Tuning a minibinder against a BLUF domain-containing protein

The surface covered by this 74-residue minibinder lay across several strands, their neighbouring loops and a helical stretch of a BLUF domain-containing protein from Sphingomonadaceae. It mixed hydrophobic side chains with a number of arginines. All structures and changes in binding described here were computed, not measured.

Target sequence: MYRLVYMSRPTREMDGDEADDLLRRAKNNNDRNEITGILIHDRRRYYQYLEGDEAKVEATFARISLDKRHQAIIRLKSGTINRRQFPEWAMASKTVSADESLRASVERLVQHCDDELAAELLNFAEARDRAAANEAARPDKV

Starting binder: QLKLTKEGFDFYDKVVDMAEKFGVKVPDGLFAKENWKIIEEEFKKKLKNLSKEERKEVEEFLKKGKEFIEKLFQ

Modelled complex:
């Protein structure tokens, strides 16, 4: 079993239809290739954990890396793992839920993960929740 | 490992936000040592056209960023 973790930012903000299309295509590719994991995103950042067959995971990341809808793409971690951590590909989004923090959404999706993985995913979600609060508090933002 | 902590995510966010504010492109592979040097050089080119407050902001960012990158590869 192989996993790859990456982070990126969208080249521009997507509307709801564009986001839905991107997520549907990602789900279809991952289902076809037996790739599971989690995508965590808000309007400004994507973070994804992918697990499955090494060749298929790496081919998927290569396609993502060439997609002009993302930039500042960084591989954070990759390598062999003992077991699949996600039964299916999951998603946590802050672009559509106004009443729930991204951390709360992620927490529900990672309760069955190894503690280290869950902590890494929650750390990202918490960082995004803090960044969103700071943006809302900036006096020089329109 | 350090990249997957609150500190690492905060650093990524800071680099991207600073790059957007000052018109600097962020290369893929931000945490690679050679790519940090590229980013550092691009920010340094901006310094001469910045206000005193903006120059201090960029210089402090570059200092902290260098420290974080060195910690990553130690």
């Amino acid at each position: 079993m192989y996993r790859l973790v990456y982070m990126s930012r969208p080249t521009r903000e997507m509307d709801g239809d564009e986001a839905d299309d991107l997520l549907r295509r990602a789900k279809n590719n991952n289902d076809r290739n037996e790739i599971t994991g989690i995508l965590i995103h808000d309007r400004r950042r994507y973070y994804q954990y992918l697990e499955g067959d090494e060749a298929k995971v790496e081919a998927t990341f290569a396609r993502i890396s060439l997609d002009k809808r993302h930039q500042a793409i960084i591989r954070l971690k990759s390598g062999t793992i003992n077991r699949r951590q996600f039964p299916e590909w999951a998603m946590a989004s802050k672009t559509v839920s106004a009443d729930e923090s991204l951390r709360a959404s992620v927490e529900r999706l990672v309760q069955h993960c190894d503690d280290e993985l869950a902590a890494e995913l929650l750390n990202f979600a918490e960082a995004r929740d803090r960044a969103a609060a700071n943006e809302a508090a900036r006096p020089d933002k329109v | 490992q350090l990249k997957l902590t609150k500190e690492g995510f905060d650093f990524y966010d800071k680099v991207v936000d600073m790059a957007e504010k000052f018109g600097v492109k962020v290369p893929d592979g931000l945490f690679a040592k050679e790519n940090w040097k590229i980013i550092e050089e691009e920010f340094k080119k901006k310094l001469k056209n910045l206000s005193k407050e903006e120059r201090k902001e960029v210089e402090e960012f570059l200092k902290k960023g260098k420290e974080f990158i060195e910690k990553l590869f130690q």

The binder met the target with its first helix and the loops on either side. Each round made one or more substitutions in the best design so far, the incumbent.

Round 1 tried T5Y, at a loop threonine that only grazed target N123. The substitution was predicted to be detrimental to binding. No reliable pose emerged, so the tyrosine's contacts were unknown. T5 sat just before the first helix and may have capped it with its hydroxyl, a job poorly suited to tyrosine.

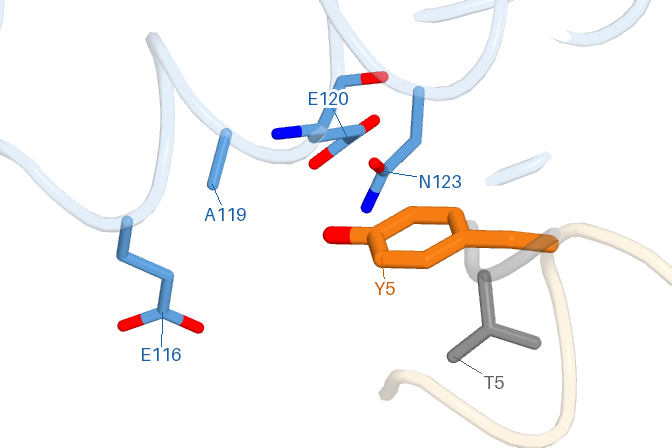
T5Y near target E116, A119, E120 and N123, with the old side chain gray, the new one orange and target residues blue. In every panel, a dashed line is a polar contact in that particular model; some don't hold up in repeat predictions, and the text doesn't count them.

Round 2 replaced the same threonine, beside target N123, with T5V. This was expected to reduce affinity sharply, and the binder could not be placed with confidence. Valine has nearly the shape of threonine but no hydroxyl, so both results fitted a structural role for that group.

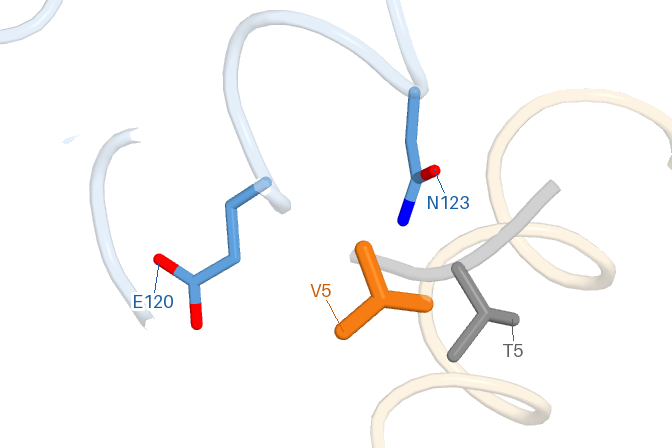
T5V laid onto the earlier pose, beside target E120 and N123.

Round 3 made K6S at the start of the helix, where the lysine rested on target N123 and formed a salt bridge with E126. Predicted affinity hardly changed. Serine only brushed target N123, E126, A127 and R130, suggesting that the lysine's bridge was worth little. The incumbent stayed, as it did after every tie.

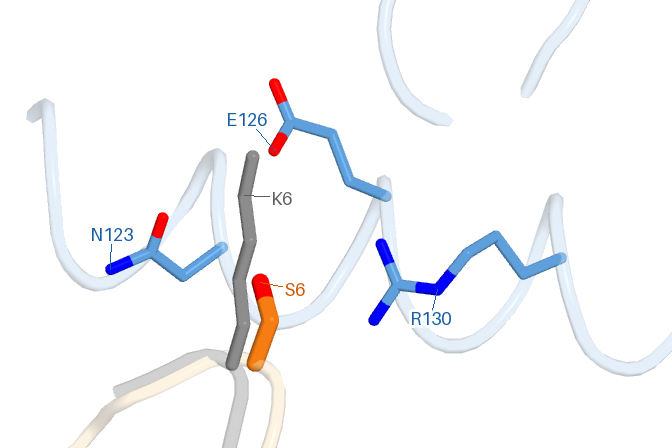
K6S with target N123, E126 and R130.

Round 4 combined L4V and F9Y. The loop leucine lay against target Y47, L76, K77 and E120, with a backbone hydrogen bond to N123, while the helical phenylalanine touched target M7, Y47, N123 and F124. The pair made the modelled binder inferior to the incumbent, with no dependable pose. A shorter side chain or a hydroxyl in a greasy site could each have spoiled the fit.

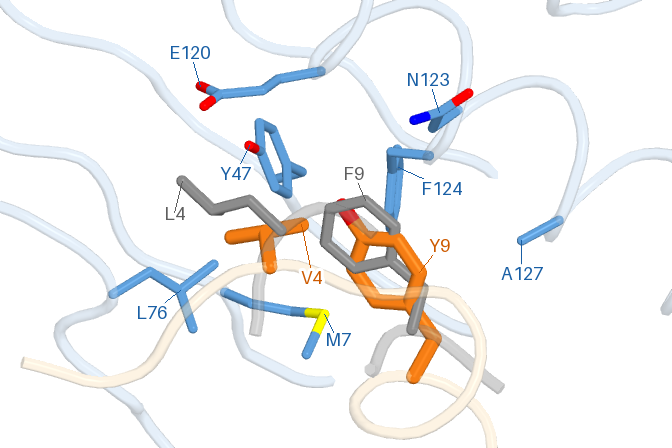
L4V and F9Y among target M7, Y47, L76, E120, N123 and F124.

Round 5 paired the loop substitutions L30P and N49Y. The leucine had leaned on target I74, and the asparagine had no lasting contact. The computed result was parity with the incumbent. Proline grazed target R75, tyrosine found no partner, and binder F31 lost target L76. This part of the loop seemed to tolerate some rearrangement.

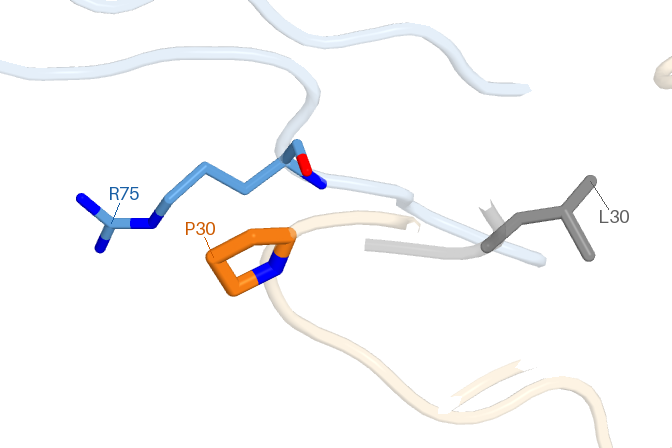
L30P near target R75, with the old binder laid onto the new pose.

Round 6 tried D10E, lengthening a helical acid that paired with target R130. For predicted binding, it was neutral. Glutamate kept the salt bridge, so the exact reach of the charge probably mattered little to the flexible arginine.

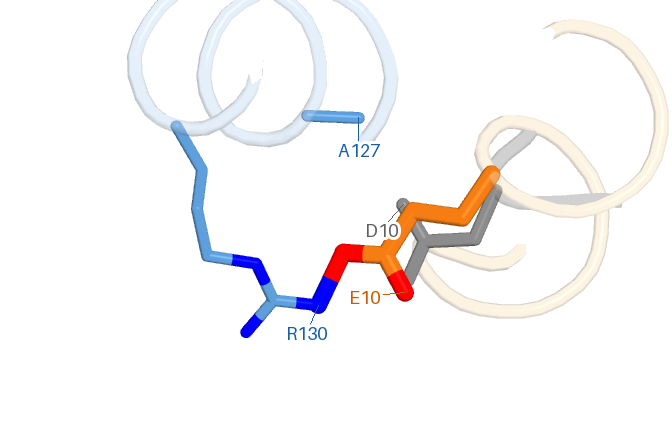
D10E beside target A127 and R130.

Round 7 brought together L4F and F31Y. The leucine had touched target Y47, L76, K77 and E120, and the loop phenylalanine target I74 and L76. Incorporating both was not expected to alter affinity much. The new F4 lay on target M7 and L76 without the backbone bond to N123, while binder Y31 met target R75 and K77 and hydrogen-bonded to S78. The contacts gained may simply have offset those lost.

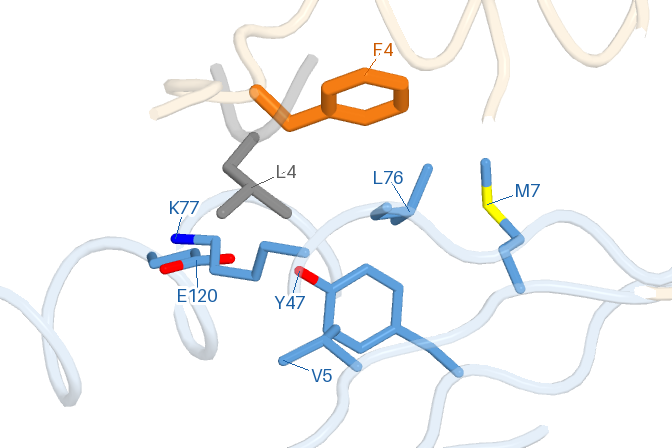
L4F among target V5, M7, Y47, L76, K77 and E120.

Round 8 made D13F, at a helical aspartate that formed salt bridges with target R45 and R128. The change increased predicted affinity, and the variant became the incumbent. The ring settled against target M7, R45, F124, A127 and R128. Arginines invite an acidic partner, but their long stems also make good walls for a hydrophobic hollow, and filling this one probably repaid the lost bridges.

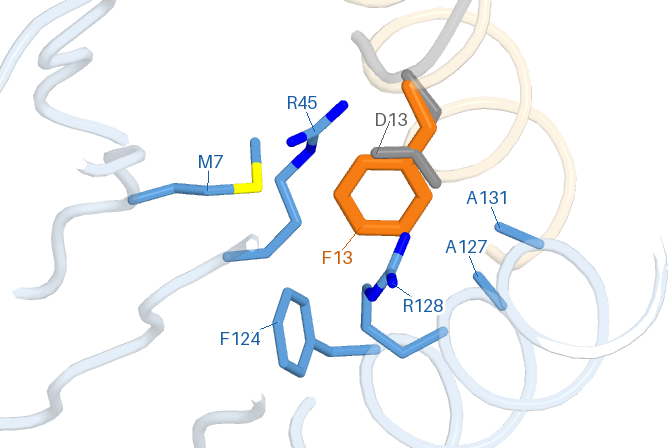
D13F with target M7, R45, F124, A127, R128 and A131.

Round 9 combined T5N, at the threonine grazing target N123, with Y12S, at a helical tyrosine lying on target M7 and I74. The variant was predicted to bind less well than the incumbent and gave no trustworthy pose. Losing the ring was a plausible cause, but position 5 had already proved sensitive, so the blame could not be assigned.

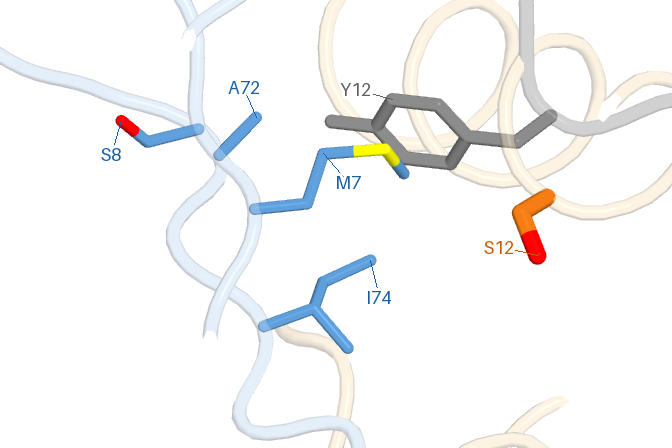
Y12S near target M7, S8, A72 and I74.

Round 10 tried Q1F at the binder's N-terminus, where glutamine skimmed target L76 and K77. Computed binding came out level with the incumbent. Some contacts shifted along the helix, but the ring made no steady contact itself, perhaps because the chain end was too mobile.

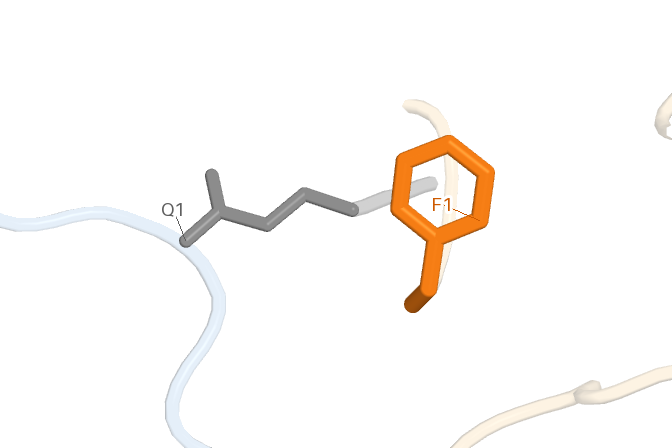
Q1F with the old binder laid onto the new pose and no target residue close enough to draw.

Round 11 made L4H. In the incumbent, this leucine rested on target L76 and E120, and its backbone bonded to N123. The substitution was detrimental to modelled binding and left the pose uncertain. A polar imidazole was probably a poor replacement against the target's leucine, consistent with the earlier pair containing hydrophobic L4F being tolerated.

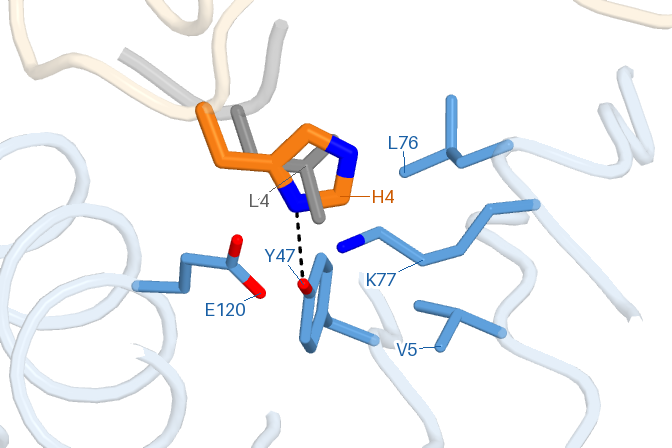
L4H among target V5, Y47, L76, K77 and E120.

Round 12 tried V16F, at a helical valine that by then only just reached target R9 and R45. It was predicted to boost affinity and was carried forward. The ring lay against target R45, A72 and I74, apparently filling space that valine could not. Binder F13 also gained target A131, and binder D17 moved its salt bridge from target R45 to R138.

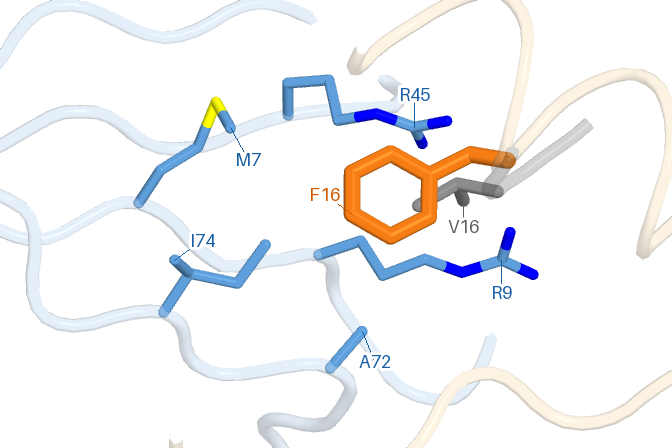
V16F with target M7, R9, R45, A72 and I74.

Round 13 made G29N, at a loop glycine whose backbone hydrogen-bonded to that of target I73. The change raised computed affinity and joined the incumbent. The contacts did not explain why: asparagine merely brushed target I74, and binder D28 lost its hydrogen bonds to the backbone of target A72 and I73.

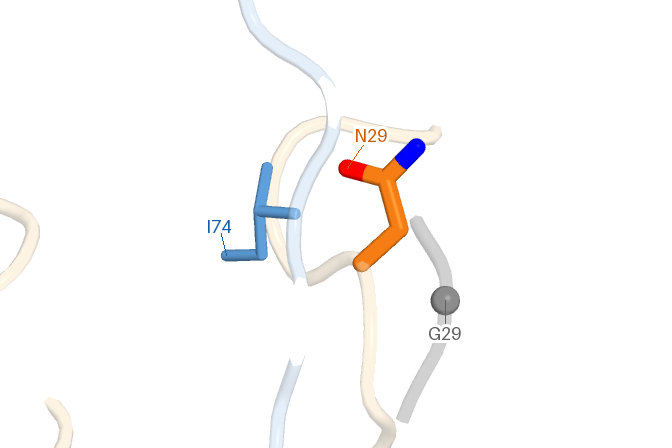
G29N near target I74, with the old binder laid onto the new pose.

Round 14 tried L30F, where the leucine now made only glancing contact with target I74. Predicted binding was on par with the incumbent, so leucine stayed. The ring sat more fully on that isoleucine and binder D28 regained its hydrogen bonds, but binder D17 came close to the like charge of target E135, possibly cancelling the benefit.

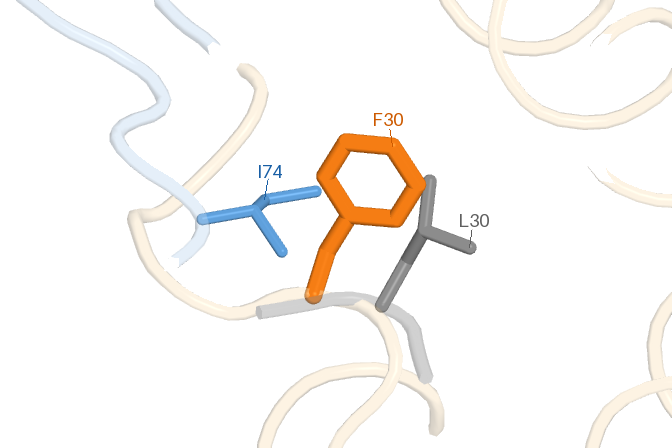
L30F beside target I74.

Round 15 made F31M, at the loop ring covering target I74 and L76. The result was a predicted loss of binding relative to the incumbent. Methionine held no steady contact, suggesting that a flexible chain could not replace an aromatic ring on this strand.

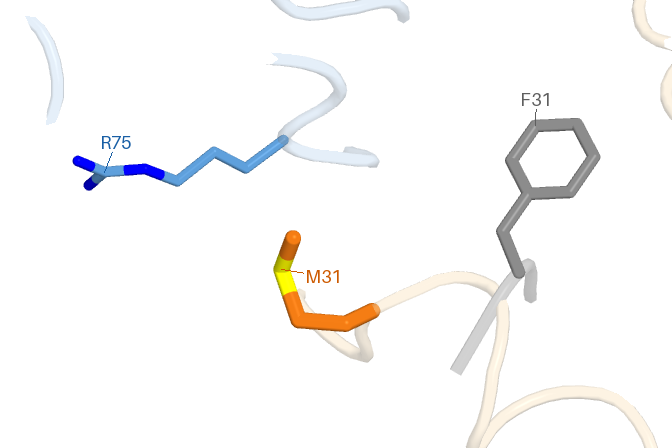
F31M near target R75, with the old binder laid onto the new pose.

Round 16 tried D28M, at a loop aspartate then resting against target A72. It was computed to be detrimental to binding. Methionine only skimmed target I73 and I74, and binder F31 slipped off target L76. Aspartate had bonded to the target backbone in other poses, so it may have helped to position the whole loop.

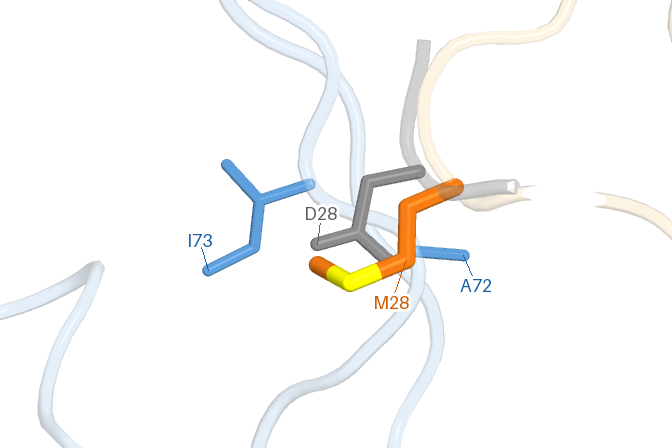
D28M beside target A72 and I73.

Round 17 combined G8V, at a helical glycine with no steady target contact, and L30F, at the leucine grazing target I74. Together they were expected to boost affinity, and both entered the incumbent. F30 lay on target I74, binder D28 bonded to the backbone of target A72 and I73, and valine made no lasting contact. Since L30F alone had tied on the same background, G8V made the difference, by itself or together with the ring. Replacing a flexible glycine may have steadied the helix or its packing within the binder.

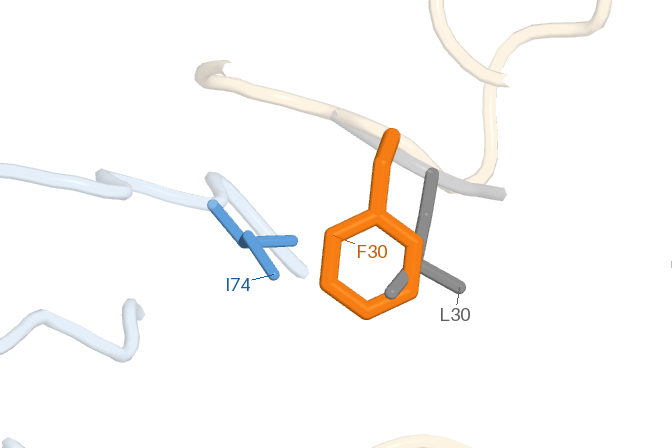
L30F, from the paired substitution, with target I74.

Round 18 paired F9N and D10W, replacing the ring on target M7, Y47, N123 and F124 and the acid bridged to target R130. Predicted affinity fell steeply, and no reliable pose remained. Lost hydrophobic burial and the lost charge pair could both have contributed.

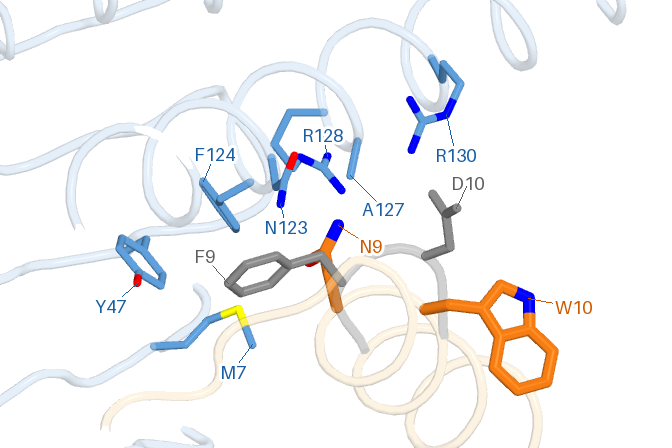
F9N and D10W among target M7, Y47, N123, F124, A127, R128 and R130.

Round 19 made D10M alone, at the same partner of target R130. The binder was predicted to be far inferior to the incumbent. Methionine lay on target A127 and R130 but could form no salt bridge, while binder F9 lost target M7 and binder D17 lost its bridge to target R138. Given that glutamate had been tolerated, the negative charge was probably what this position needed.

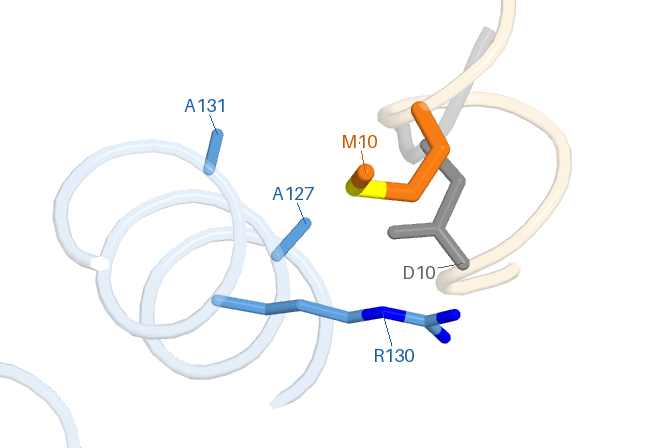
D10M with target A127, R130 and A131.

The best design overall came from round 17 and carried G8V, D13F, V16F, G29N and L30F. It was predicted to bind far better than the start, with a confidently modelled interface.

Final binder: QLKLTKEVFDFYFKVFDMAEKFGVKVPDNFFAKENWKIIEEEFKKKLKNLSKEERKEVEEFLKKGKEFIEKLFQ

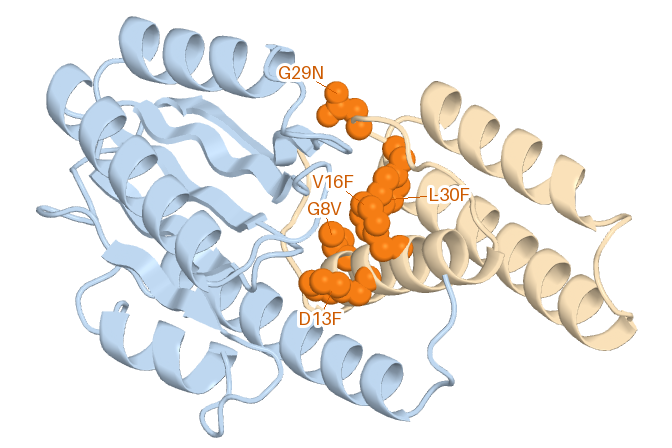
The final complex, with the target pale blue, the binder pale orange and the side chains that differ from the start as orange spheres.

Against this target, the predictions favored an aromatic face on the binder's first helix. In the final model, F9 covered target M7, Y47, N123 and F124, Y12 lay on target M7 and I74, F13 sat among target R45, F124, A127, R128 and A131, and F16 met target R9 and A72. Single substitutions supported the rings at 13 and 16, whereas 9 and 12 were changed only in pairs. Beside that face, the predictions favored an acid at binder position 10 for target R130. Binder D17 and E20 also paired with arginines but were never varied, and the bridge from binder K6 appeared dispensable.

In the binder's loops, the preferred residues were a sizeable hydrophobic one at 4, threonine at 5, aspartate at 28, asparagine at 29 and an aromatic one at 31. D28 and N29 both ended up hydrogen-bonded to the target backbone, and phenylalanine at 30 was favored in company with valine at 8 in the helix. The changes to avoid were a polar ring at 4, valine or tyrosine at 5, methionine at 28 or 31, and probably small polar residues at 9 or 12. Trading an acid for a hydrophobic side chain depended on the site: it was favored at 13, where a ring could nestle between arginines, and strongly disfavored at 10.